User: The target is H/ACA ribonucleoprotein complex subunit 2 from Hexamitidae.

Target sequence: MPDARAVPLASEAQSKRIYELVDLAKNSRSISRGMNEVTKALNKGKARLVVLSADALPLELVLHLPEVCEDKGIAYIFVPSRQELGRSVGISRQAVAVAIKAPRQGTALDDKLNIFLTELGH

Starting binder: DEARIALLKLRILRNSSYIAYLTKEIKEDSKNGKDPTEKIDLLIDSQGRKKRNIIELKEAIAAQ

In silico complex, binder last:
Amino acid sequence: MPDARAVPLASEAQSKRIYELVDLAKNSRSISRGMNEVTKALNKGKARLVVLSADALPLELVLHLPEVCEDKGIAYIFVPSRQELGRSVGISRQAVAVAIKAPRQGTALDDKLNIFLTELGH
Amino acid sequence: DEARIALLKLRILRNSSYIAYLTKEIKEDSKNGKDPTEKIDLLIDSQGRKKRNIIELKEAIAAQ
């Protein structure tokens, strides 16, 4: 059973799109990874989407971030696998939190991110 | 409405989970001689958020 605290949980299709977005953001240096960098990006108003791992051990590490995102009007979503999230940001270890920062307008990342965020209701 | 009540219940669950985690981490940091100040600040913030969310939940239920 997925953890009731890790909501919204991305579907398989959403997860694949999220991993693509994260990879694009990594390649354009529009990514923050790790709890400290994600928190900084949120505080500076730079984050457009925050991605959290539902299988974080312990999950409590990331549980304060949803309310922070909600207060700031920033979209967040949980993905099932910290291993896959780590792979998508290009690190050899797992990742439990990633923020996609505002990309340059008109880029492929900007376009795909805007579509995805609209589908989330943002 | 029901969506807001559900959101507030989820927030309170997350607040409680994080508070318990921070409490455990602060005890471990103290045993290991680590400075717990940042975690204590996070704990105080989370406790405040939980209190506010409980008040909002009670008000949302009463307004039904």

Model: Every structure and binding outcome here comes from computation, not measurement.

User: What do the binder mutations R11L and R49I do?

Model: Predicted affinity decreases sharply, and no reliable pose emerges. In the parent, R11 on helix 1 forms a salt bridge with target E70, and R49 on helix 2 with target E67 and D71. Hydrophobic replacements cannot pair with this acidic patch, which probably explains the loss.

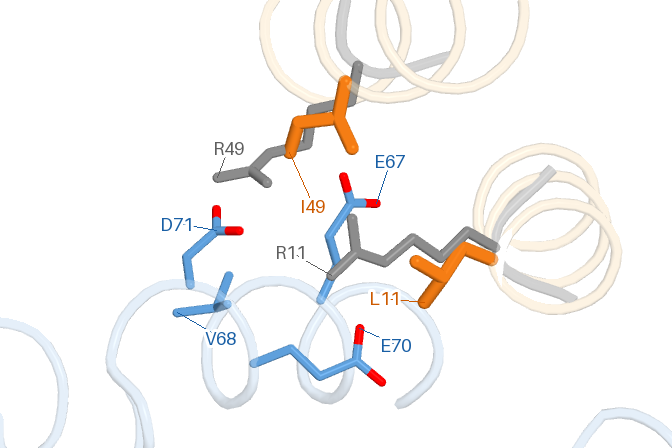
R11L and R49I overlaid on the parent's pose, with old side chains gray, new ones orange and target E67, V68, E70 and D71 blue. Here and below, any dashes link polar atoms that lie close in one sampled model; the description keeps to bonds found in a majority of the models.

User: What about L13A with R49Y?

Model: This candidate is expected to be a weaker binder. On helix 1, A13 loses leucine's contact with target R5. Y49 still rests against target E67 and D71 but forms no salt bridges. Either change could be responsible.

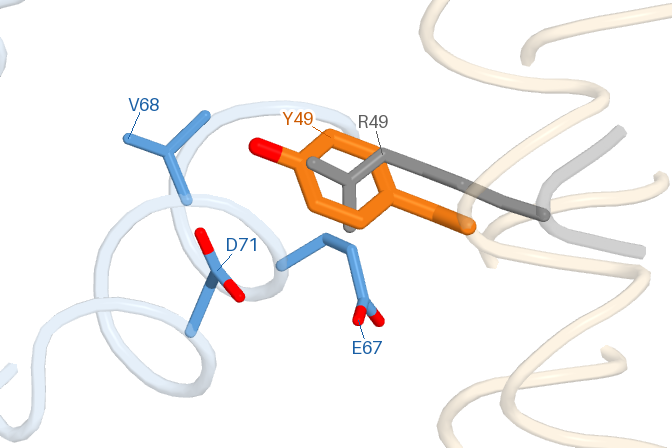
R49Y beside target E67, V68 and D71.

User: And R14V with Y21L?

Model: The pair is predicted to destabilize the complex severely, leaving its arrangement uncertain. The parent's R14 hydrogen-bonds to the target backbone at R5 and V7 and to Y76, while lying against L63 and P66. Valine has neither that reach nor those donors. Further along helix 1, leucine replaces a ring that covers target P58, E60 and L61.

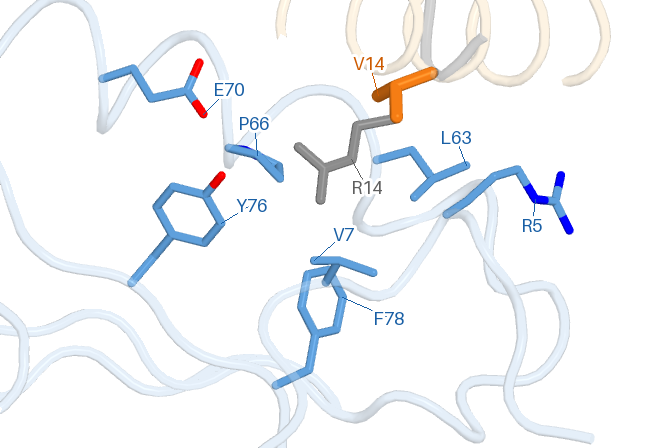
R14V overlaid on the parent's pose, near target R5, V7, L63, P66 and Y76.

User: How do R11E and N53G fare?

Model: They are computed to be highly unfavorable, with no dependable pose. E11 would bring negative charge toward target E67 and E70. G53 removes a hydrogen bond to target E67 and may also loosen helix 2.

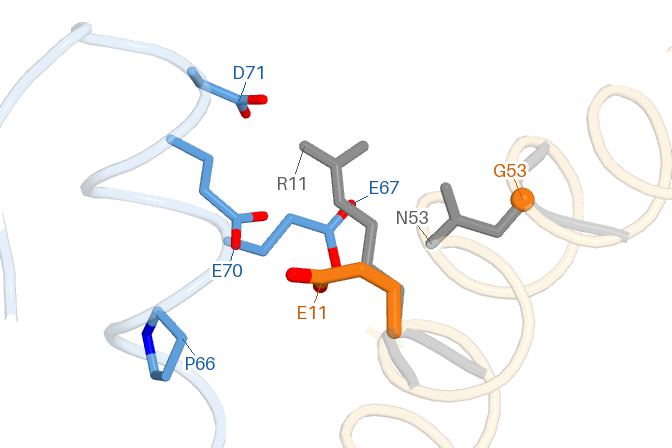
R11E and N53G overlaid on the parent's pose, near target E67, E70 and D71.

User: What if Y18F accompanies R49I?

Model: The candidate is predicted to bind much worse. F18, on helix 1, still lies against target H64 but cannot hydrogen-bond to it, while I49 only grazes the acidic patch. Binder R11 and R14 gain salt bridges there, but N15 and N53 lose their hydrogen bonds to target E67. The rearrangement apparently fails to make up for R49.

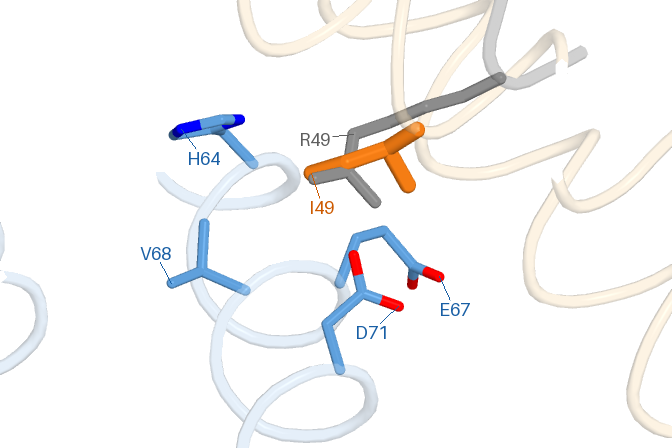
R49I beside target H64, E67, V68 and D71.

User: How about R11K and R14E?

Model: Predicted affinity decreases steeply, and the binder has no trustworthy placement. Lysine keeps the charge at 11, but glutamate at 14 cannot donate arginine's hydrogen bonds to the target backbone. That makes R14E the likelier cause, though it is not isolated.

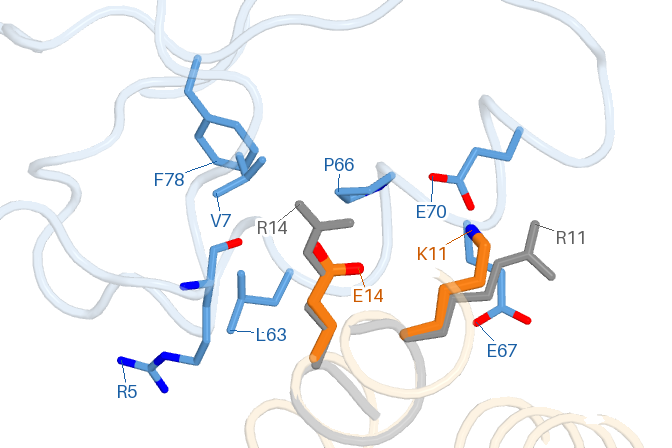
R11K and R14E overlaid on the parent's pose, near target R5, V7, E67 and E70.

User: What happens with L7E and L13E?

Model: A much weaker binder is expected. L7, early in helix 1, only brushes target E70, and E7 puts a like charge beside it. E13 touches target R5 without forming a salt bridge. Binder R11 switches from target E70 to E67, and N15 loses its hydrogen bond. Repulsion at position 7 plausibly contributes.

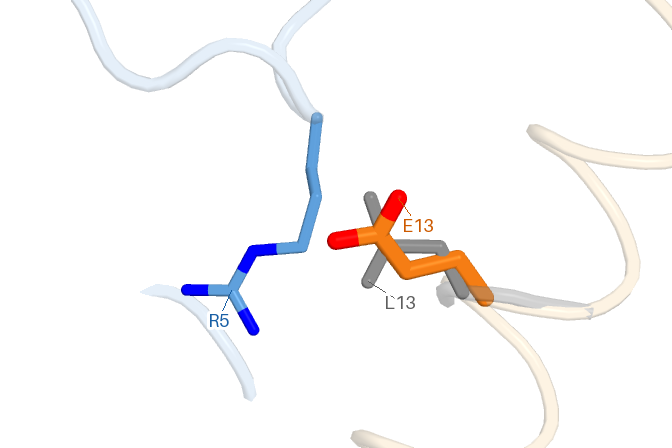
L13E beside target R5.

User: And L7A with L10F?

Model: Predicted affinity is essentially unchanged, so the parent stays. A7 gives up a marginal contact, while F10 settles against target R5 and V7, which leucine only skimmed. Binder L13 loses its contact with R5 and N15 its hydrogen bond to target E67, so gains and losses may cancel.

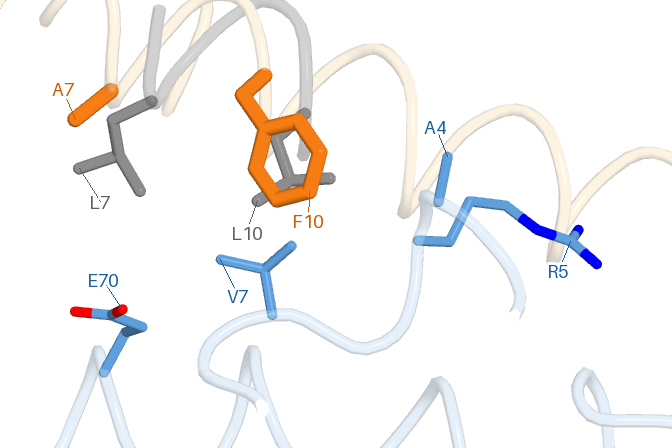
L7A and L10F with target A4, R5, V7 and E70.

User: What comes of R14E with Y18F?

Model: This combination is computed to be strongly unfavorable and yields no credible pose. It removes R14's hydrogen bonding to the target backbone along with the hydroxyl that meets target H64. Each mutation has appeared in another large predicted loss, but never alone.

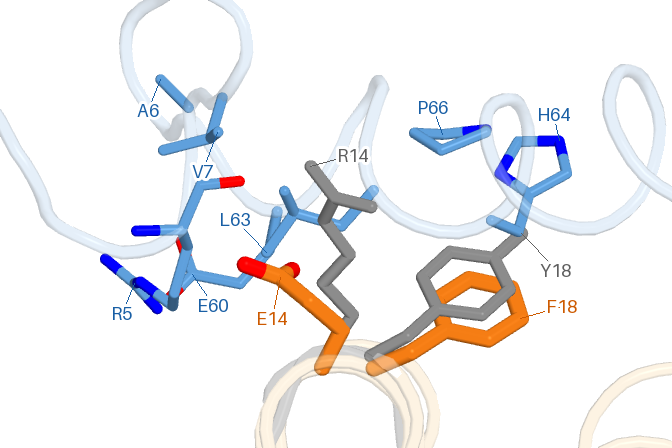
R14E and Y18F overlaid on the parent's pose, near target R5, V7, L63 and H64.

User: What do R11K and R14F do together?

Model: They are predicted to destabilize the complex greatly, and the pose is unreliable. Phenylalanine could in principle cover target L63 and P66, but it offers the backbone no hydrogen bonds. Bulk alone seems insufficient at 14, although K11 may share the blame.

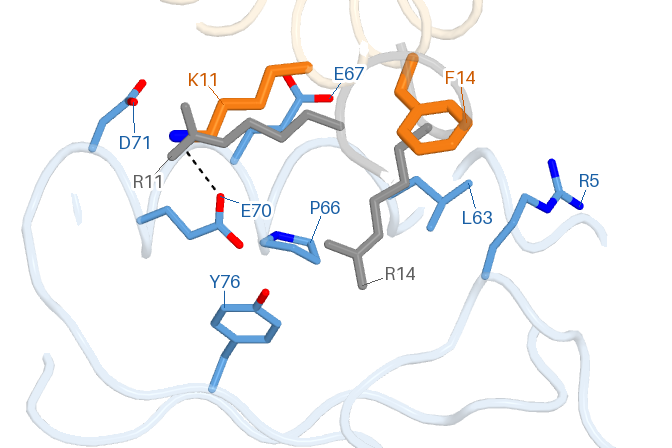
R11K and R14F with target R5, L63, P66, E67 and E70.

User: What about S17D and Y21F?

Model: Predicted affinity increases, and this candidate becomes the parent. On helix 1, serine's hydrogen bond to target R5 becomes a salt bridge with D17, which seems to outweigh the like charge of nearby target E60. F21 keeps tyrosine's contacts with target P58, E60 and L61, so the hydroxyl looks dispensable. Binder R11 also trades its salt bridge with target E70 for one with E67. Neither mutation can be credited alone.

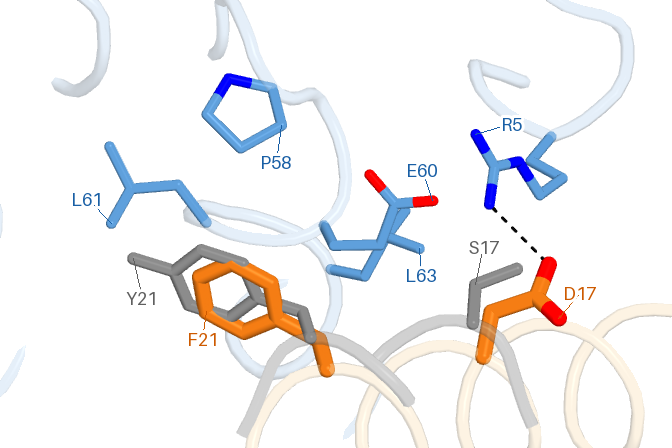
S17D and Y21F with target R5, P58, E60 and L61.

User: On that parent, how do L7N and R11T fare?

Model: The candidate is predicted to bind far worse. Here L7 rests on target E70, which N7 hardly reaches. T11 still touches target E67 but loses arginine's salt bridges to E67 and D71, and binder R14 and N15 lose their bonds to E67 too. A short, neutral residue probably serves this patch poorly.

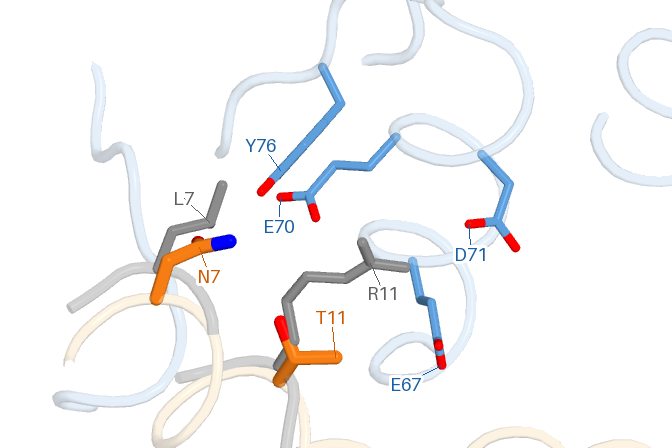
L7N and R11T with target E67, E70 and D71.

User: And L7Y with R11Y?

Model: Predicted affinity decreases heavily, with no convincing pose. Tyrosines cannot replace R11's charge pairing with target E67 and D71, and their rings may crowd the surface around E70.

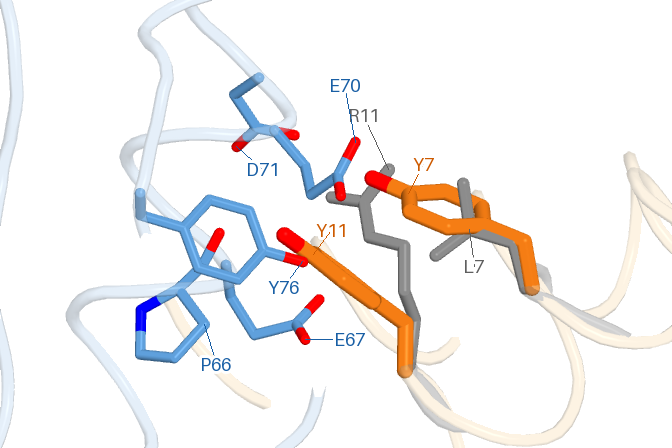
L7Y and R11Y overlaid on the parent's pose, near target E67, E70 and D71.

User: What do Y18V and G33A bring?

Model: This candidate is expected to be a stronger binder, and both mutations carry forward. Y18 lay against target H64, whereas V18 touches both L63 and H64. Binder L42 on helix 2 now reaches H64 too, perhaps because the smaller valine leaves room. Salt bridges return between binder R11 and target E70, and between binder R49 and target E67. A33 sits in a loop without steady target contact, so any contribution is probably indirect.

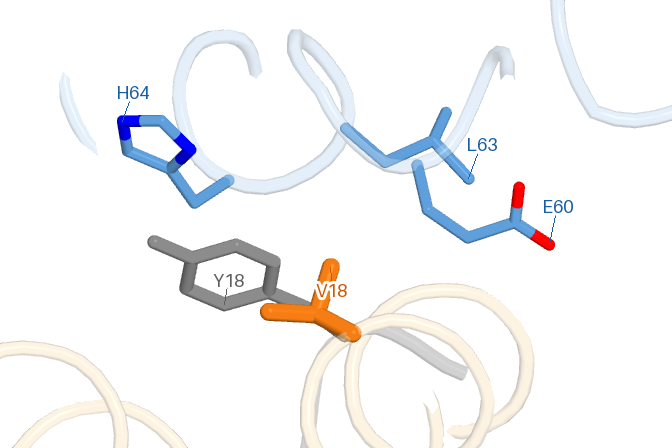
Y18V beside target E60, L63 and H64.

User: How about L7Q with E38D?

Model: The pair is computed to be very unfavorable, and no clear pose results. In the parent, L7 only grazes target E70, and E38 on helix 2 makes no lasting target contact, so the contacts do not explain this result.

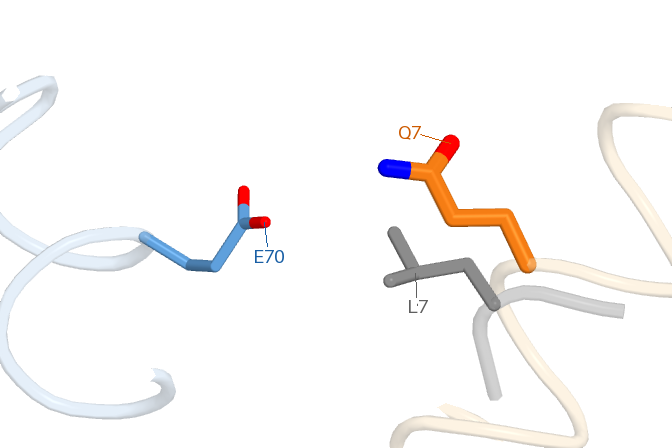
L7Q beside target E70.

User: And L13K with R14H?

Model: The candidate is predicted to bind considerably worse. K13 scarcely meets target R5 and brings a like charge toward it. H14 touches target R5 and L63 but loses the backbone hydrogen bonds and the P66 contact, probably because it is too short. A new salt bridge from binder R52 to target E67 does not compensate.

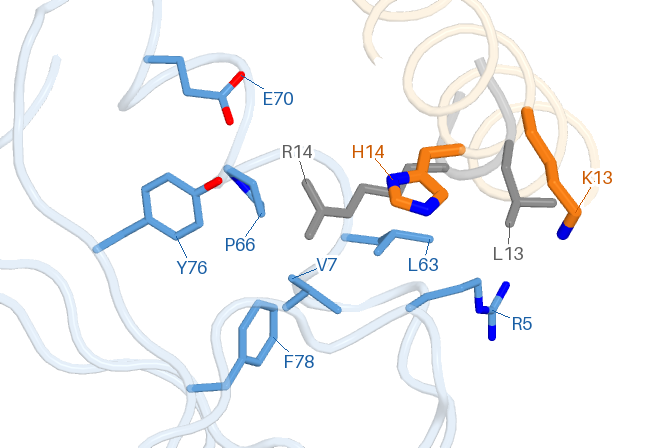
L13K and R14H with target R5, V7, L63 and P66.

User: What happens with L7I and L42A?

Model: Predicted affinity decreases markedly. I7 gives up only a faint contact with target E70, while A42 no longer reaches target H64. Lost packing at 42 is the more plausible cause, though position 7 may matter too.

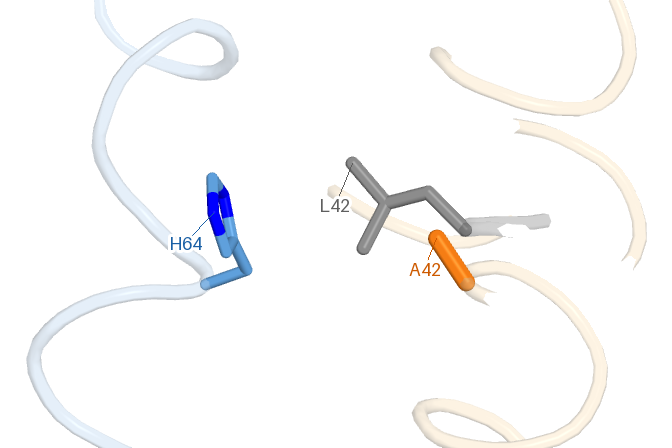
L42A beside target H64.

User: What about R11F and E38T?

Model: They are predicted to destabilize the complex substantially, leaving no reliable pose. F11 cannot form arginine's salt bridge with target E70, which fits the other predicted losses at this position. E38 has no steady target contact, so the effect of T38 is unclear.

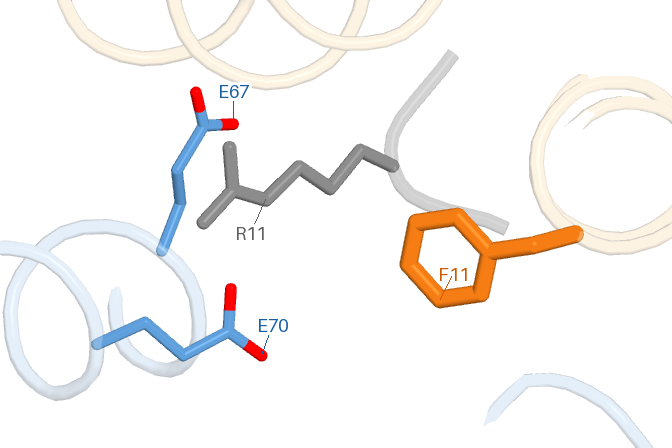
R11F overlaid on the parent's pose, near target E67 and E70.

User: Which design is best overall?

Model: The one carrying S17D, Y18V, Y21F and G33A. It is expected to be a much stronger binder than the start, and its interface is modelled with confidence.

Final binder: DEARIALLKLRILRNSDVIAFLTKEIKEDSKNAKDPTEKIDLLIDSQGRKKRNIIELKEAIAAQ

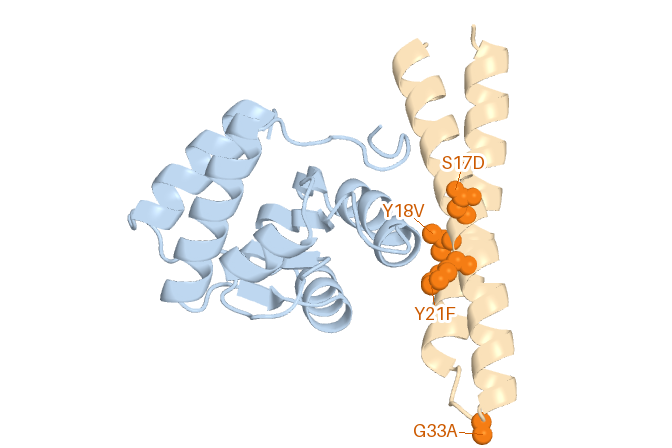
The whole final complex, with the target pale blue, the binder pale orange and side chains that differ from the start as orange spheres.

User: What does this target want from a binder?

Model: The predictions favor arginine at binder positions 11 and 49, facing the target's acidic E67, E70 and D71, with N15 and N53 hydrogen-bonding to E67. They also favor R14, which reaches the target backbone at R5 and V7 while lying against L63 and P66. Every candidate replacing one of these arginines is predicted to bind worse, though always alongside another mutation.

Around target R5 and V7, the favored design offers an aspartate at 17 for charge pairing and leucines at 10 and 13 for packing. Elsewhere it uses nonpolar side chains: a compact valine at 18 against target L63 and H64, leucine at 42 against H64, and phenylalanine at 21 over P58, E60 and L61.

The predictions argue against shortening, neutralizing or reversing the charge of those arginines, placing an acid at 7 beside target E70, putting lysine at 13 beside target R5, or trimming L42.